# Substitutions in a minibinder against a PqqD family protein

The starting design was a 94-residue minibinder modelled against a PqqD family protein from Roseobacteraceae.

Target: MTLFQIKPNVVDTDIGGDRALLDLDQNTYFTLNPTAATIWAALETPQSVNGLIEAVIEKFDINPEQCRPDIEHMLQDMLDAHIVEQVNG

Starting design: MKKIRPPYPYSYFRIIKIPFPDAGSLKDIVEDLKKLAKEVAENNPENAAEKFQEFLKKVDKKLDGLDDEVKKRIVEILQALFLKFFASIKNDDD

Backbone model:
Amino acid sequence: MTLFQIKPNVVDTDIGGDRALLDLDQNTYFTLNPTAATIWAALETPQSVNGLIEAVIEKFDINPEQCRPDIEHMLQDMLDAHIVEQVNG
Amino acid sequence: MKKIRPPYPYSYFRIIKIPFPDAGSLKDIVEDLKKLAKEVAENNPENAAEKFQEFLKKVDKKLDGLDDEVKKRIVEILQALFLKFFASIKNDDD
């Protein structure tokens, strides 16, 4: 089971309903909308893709099959941006 | 609880690079902020807000030339970080 979590060099805060991230190593600022912020908040602890889906469907009116591709895409974008890391499951 | 319909038509997150002249500047600011939070929590916790404002005056020079909206966002992030660092140091007061 593959797990993911936020990297420790990323700091975050809530700004006006969006989530702002600051990557201290890359000198990069990110803005996340409410859906992405839900994913990000869940990743404060190690999470599988299924765990992320559960967090999203609990809060939003969408089913797992509708949101899985979007969650996988968001997760890959976060990995590519080096703000999320894969951990040993 | 009533569920909210997700905003799928647009990007799920945005990446905005902060235009510092050198990649280490932001890291230095945050390290200084951690040191401030520790010093204030241990010595002057009642003055935390005043000490943070003094820190921001120092940082404001490093933020010159940034767009005002980016500068405002960075200041908000630093404030949230200061409170987060401060709270983590003060956790033993139960």

The binder's N-terminal loop lay along target I57 to I62, and its first strand paired with target Y29 and T31. Its first and third helices covered a largely hydrophobic patch including target V11, I15, L22, L24 and Y29.

All structures and binding effects here were computed, and none was measured in a laboratory. Each mutant was compared with the reference, the best design up to that point. Residues belong to the binder unless marked "target".

## I16A + A80V

Strand residue I16 touched target Y29 through both side chain and backbone, while A80, in the third helix, met target T13. Predicted binding was essentially unchanged. A16 kept the backbone hydrogen bond and V80 only grazed target T13, suggesting that the isoleucine side chain was dispensable.

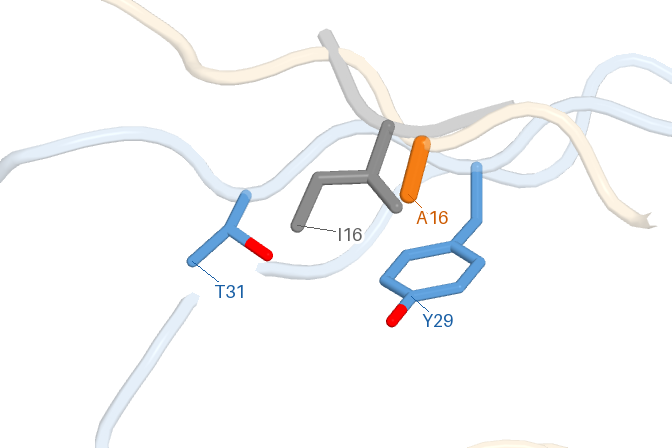
I16A beside target Y29 and T31, with the old side chain gray, the new one orange and target residues blue. Dashes in these pictures mark polar contacts in a single prediction; a bond that most other predictions lack is treated as absent in the text.

## F20H + R73K

Loop residue F20 rested against target N27, and R73, in the third helix, against target Y29. Predicted affinity stayed about level. Both replacements kept those partners, plausibly because one remained a ring and the other a long cation.

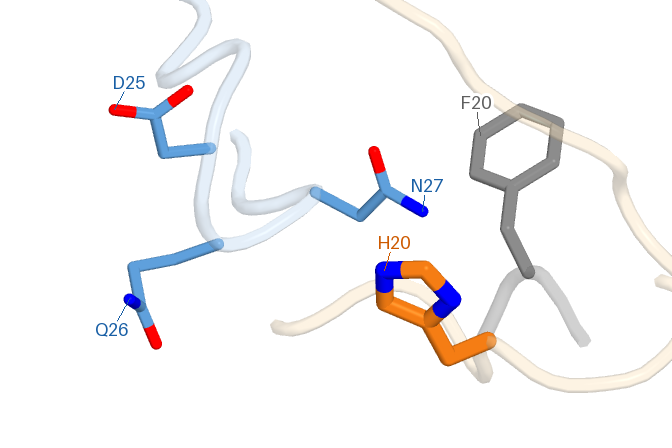
F20H near target D25, Q26 and N27, with the old binder overlaid on the new pose.

## P19T + I77V

P19 lay in a loop without lasting target contact; I77, in the third helix, touched target I15, A20, L22 and Y29. The predicted effect was positive, and this mutant became the reference. T19 remained free, while V77 kept target I15, L22 and Y29. The shorter side chain may have let the helix sit closer, though neither substitution was tested alone.

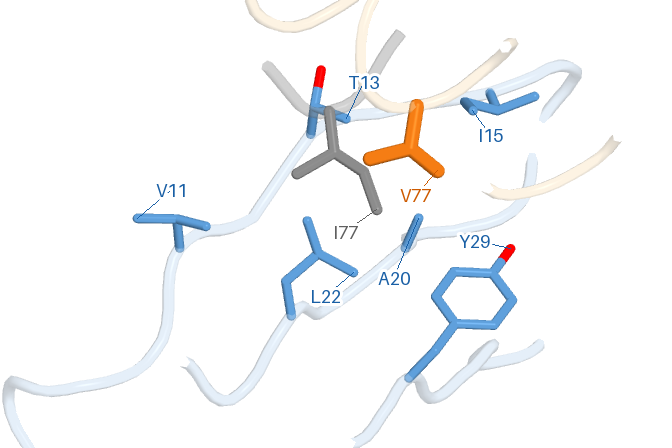
I77V among target V11, T13, I15, A20, L22 and Y29.

## R14F + V70I + R73N

R14 paired its backbone with target T31. In the third helix, V70 had no regular partner and R73 leaned on target Y29. Predicted affinity increased, and all three substitutions were carried forward. F14 only brushed the target, but I70 reached target Y29, and N73 hydrogen-bonded to that tyrosine while touching target I15. A better fit around the tyrosine was a plausible cause, with individual contributions unresolved.

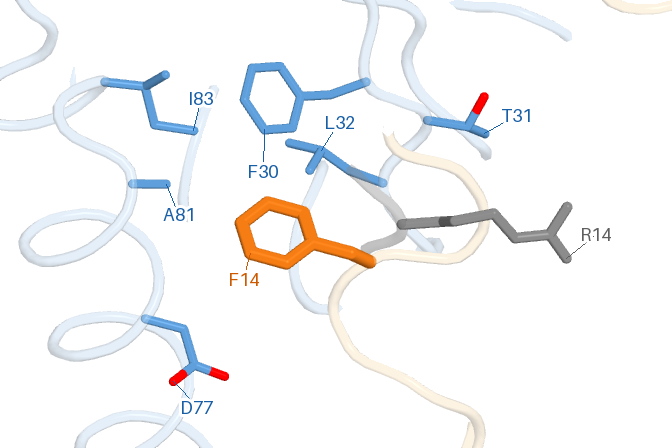
R14F near target F30, T31, L32 and D77.

## R5F + Y8V

In the reference's N-terminal loop, R5 hydrogen-bonded to the target I57 backbone. Y8 sat among target T35, V56, F60, I62 and C67 and hydrogen-bonded to target D70. The predicted effect was neutral. V8 left this pocket and F5 took up much of it, so one aromatic ring apparently stood in for another.

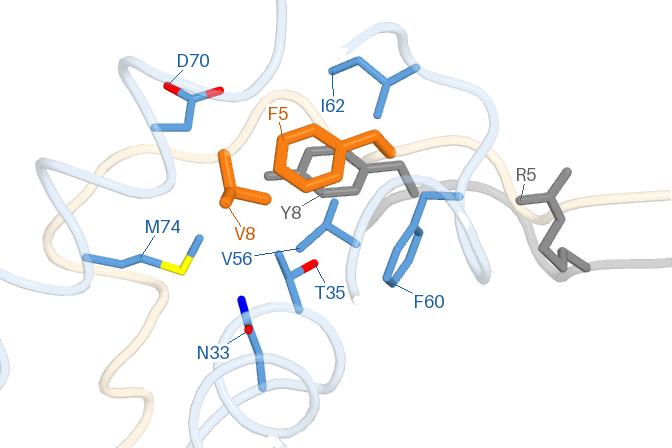
R5F + Y8V near target T35, V56, F60, I62 and D70, with the old binder overlaid on the new pose.

## K3Y + S11H + Y12T

Within the same loop, K3 had no persistent contact, and S11 and Y12 only skimmed target N33. Predicted binding held steady. The replacements were equally detached, so there was probably little to lose.

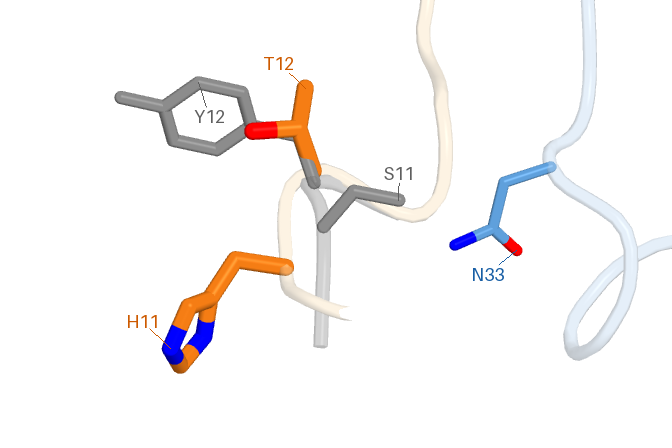
Y12T + S11H beside target N33.

## F13Y + N73R + V77I

Strand residue F13 touched target A36 and M74, N73 hydrogen-bonded to target Y29, and V77 sat against target V11, D12, T13, A20 and L22. This combination was expected to hurt binding. Y13 disengaged, R73 lacked the hydrogen bond, and I77 moved toward target I15 and Y29. Both helix substitutions reversed earlier changes, and their added bulk may have been responsible.

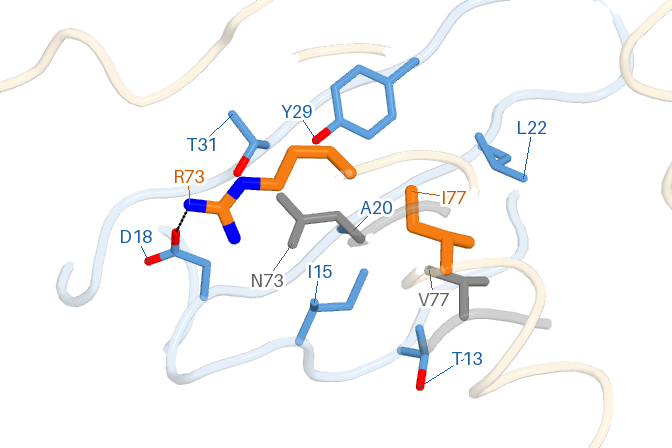
V77I + N73R near target T13, I15, A20, L22 and Y29.

## P6Q + K17N

Loop residue P6 touched target F60 and formed a backbone hydrogen bond with target D61; strand residue K17 lay against target T28 and F30. Predicted affinity hardly moved. Q6 added a backbone bond to target K59, while N17 retained only target T28. Gains and losses may have cancelled.

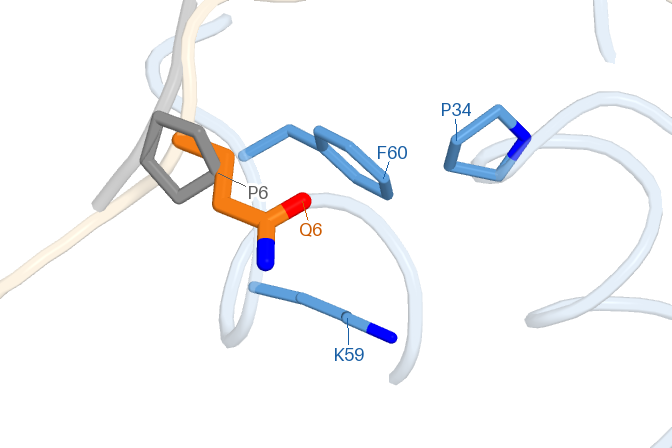
P6Q near target P34, K59 and F60.

## Y8T + F13D

Y8 filled the pocket by target F60, and F13 contacted target A36 and M74. Predicted binding was about the same. T8 lost the pocket and D13 merely grazed target T31 and N33. New contacts from I4 to target F60 and Y12 to target M74 may have compensated.

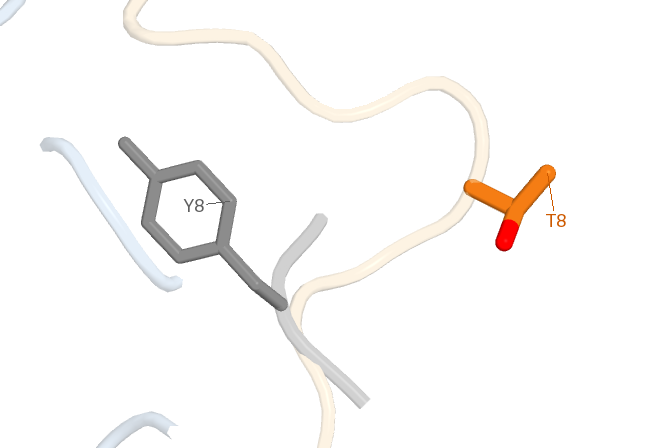
Y8T, with the old binder overlaid on the new pose and no target residue near enough to draw.

## S11A + L78M + A80L

S11 lightly touched target N33, as the third helix's L78 and A80 did target L22 and T13, respectively. No appreciable effect was predicted. The binder repositioned, bringing A11 against target T35, A36 and M74, but other strand contacts were lost, perhaps offsetting this. M78 and L80 stayed peripheral despite their length.

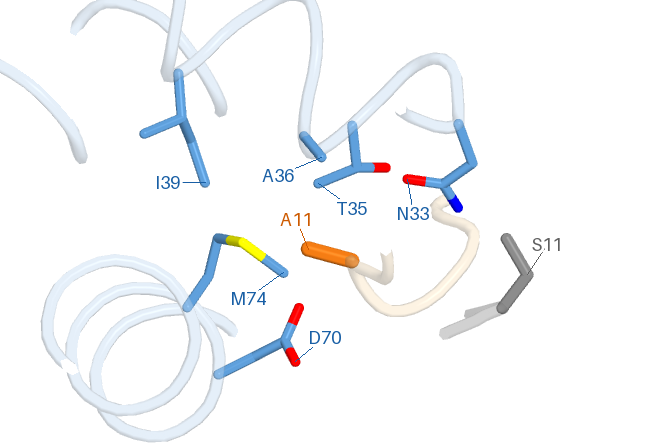
S11A near target T35, A36, D70 and M74, with the old binder overlaid on the new pose.

## R5A + I70Y + V77M

R5 ran along target K59 to D61, I70 touched target Y29, and V77 occupied the patch around target A20 and L22. Predicted affinity decreased sharply. A5 nearly let go, Y70 still met target Y29, and M77 additionally reached target L21 and Y29. The binder shifted, and P6 lost its hold. Crowding under the helix or a loosened loop could each have contributed.

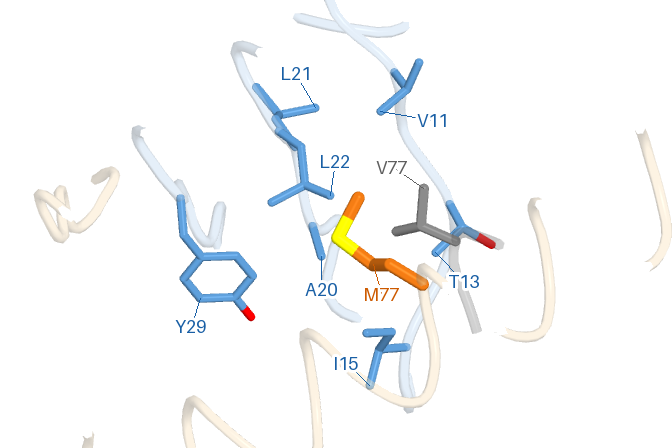
V77M among target V11, T13, A20, L21, L22 and Y29.

## S11Q + F13Y + F20G

S11 grazed target N33, F13 met target A36 and M74, and F20 touched target N27 and Y29, with backbone bonds to the former. Predicted binding was largely unchanged. Q11 bonded to target N33 through its backbone, Y13 made only faint contact, and G20 detached. The G24 backbone picked up target N27, possibly making up the loss.

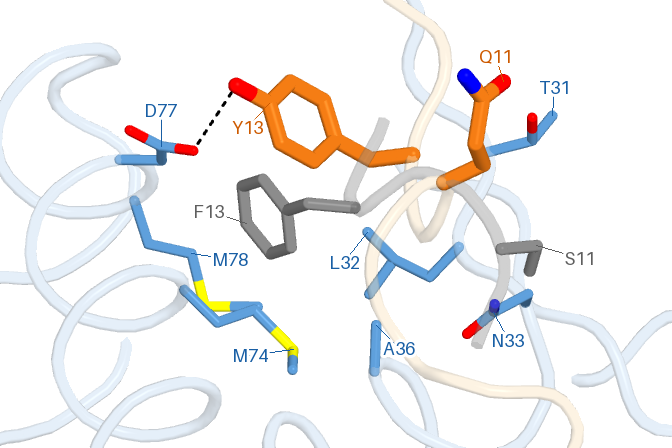
F13Y + S11Q near target T31, L32, N33 and M74.

## S11D + F13Y + I16Q

S11 and F13 began near target N33 and M74, respectively, and the I16 backbone paired with target T31. The predicted effect was negligible. Y13 hydrogen-bonded to target D77, the D11 backbone bonded to target N33, and Q16 preserved the pairing. Position 16 again seemed to act through its backbone.

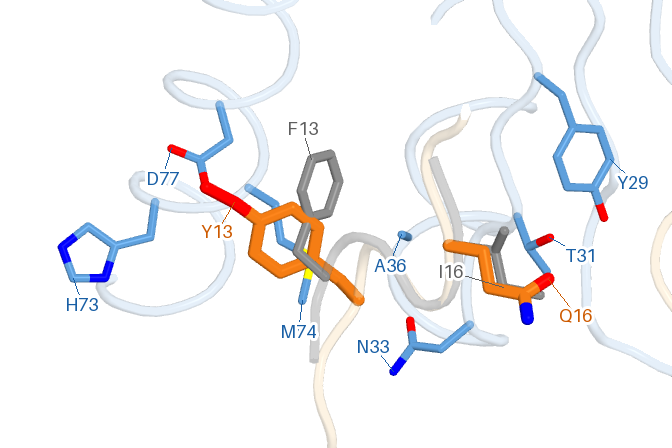
F13Y + I16Q near target Y29, T31, N33, M74 and D77.

## F14S + N73Y + I74M

F14 brushed target T31, L32 and D77. N73 hydrogen-bonded to target Y29, and its neighbour I74 touched target L22 and Y29. Predicted binding was reduced. S14 gained hydrogen bonds to target T31 and M74 kept the isoleucine's partners, but the binder moved. Y73 lost both the hydrogen bond and target I15, consistent with asparagine fitting better there, although the cause was not isolated.

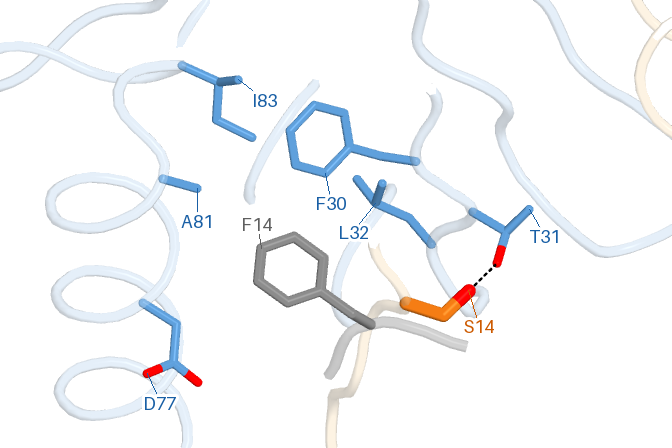
F14S near target F30, T31, L32 and D77.

## K17R + L26E

K17 contacted target T28 and F30, while L26, in the first helix, nestled against target L22, N27 and T28. The predicted effect was strongly negative. No reliable binding arrangement emerged, so contacts could not be assigned. Placing a carboxylate against a target leucine seemed the likelier problem, since K17R conserved charge, but this remained an inference.

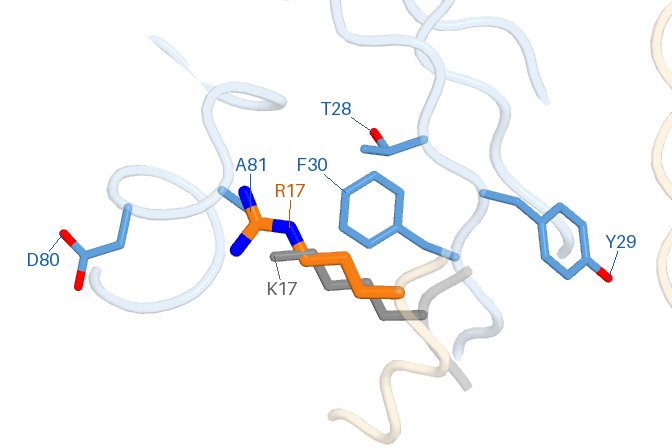
K17R near target T28, Y29 and F30.

## P6L + V30A

P6 touched target F60 and bonded to the target D61 backbone; V30, in the first helix, touched target L24. The pair was expected to help binding and became the reference. L6 added a backbone bond to target K59, which proline cannot donate, and A30 kept target L24. P9 and Y10 gained backbone bonds to target T35 and N33. Because Q6 had made the same contacts as L6 without a predicted gain, the extra bond to target K59 did not by itself explain the result.

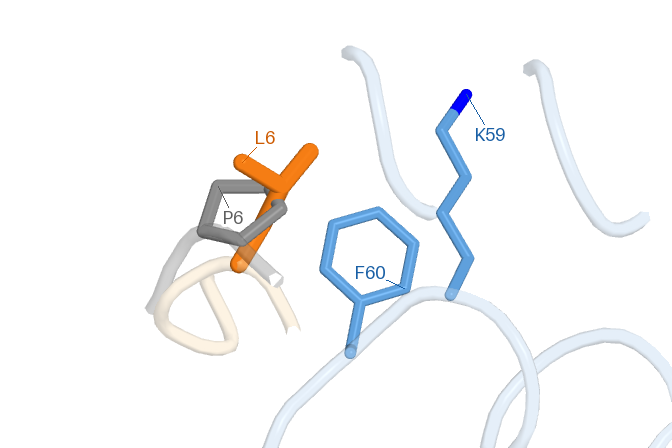
P6L beside target K59 and F60.

## The final design

The best design combined P6L + R14F + P19T + V30A + V70I + R73N + I77V. Its interface was modelled with confidence, and predicted binding was greatly improved over the start.

Final design: MKKIRLPYPYSYFFIIKITFPDAGSLKDIAEDLKKLAKEVAENNPENAAEKFQEFLKKVDKKLDGLDDEIKKNIVEVLQALFLKFFASIKNDDD

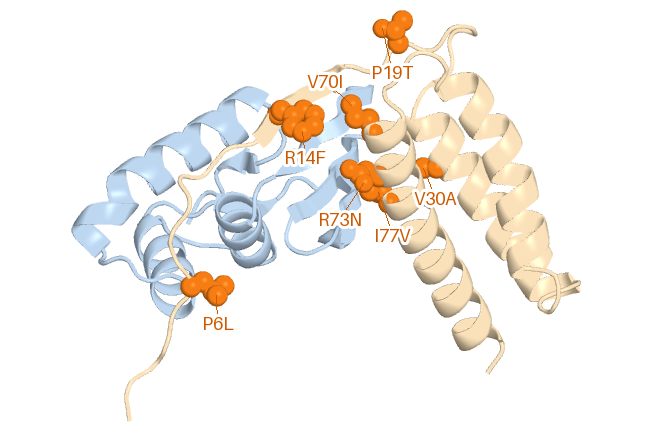
The final complex, with the target pale blue, the binder pale orange and side chains that differ from the start as orange spheres.

## What this target wants

The predictions favored compact side chains where the third helix met target V11, I15, A20, L22 and Y29: valine at 77, asparagine at 73 to hydrogen-bond to the tyrosine, and isoleucines at 70 and 74. They also favored hydrophobic L26 against target L22, with alanine sufficient at 30 beside target L24.

Elsewhere, backbone pairing carried much of the modelled interface, linking positions 12 to 18 with target N33 to N27, and L6 with target K59 and D61. Positions 11, 13, 16 and 20 tolerated varied side chains. Y8 filled the pocket by target F60 and F13 lay against target F30 and M74, yet both were replaceable with little predicted cost.

The substitutions to avoid, on these predictions, were larger residues at 77, arginine or tyrosine in place of N73, and an acidic residue at 26. Each came with other substitutions, so these cautions remained inferences, as did those against R5A, I70Y and F14S.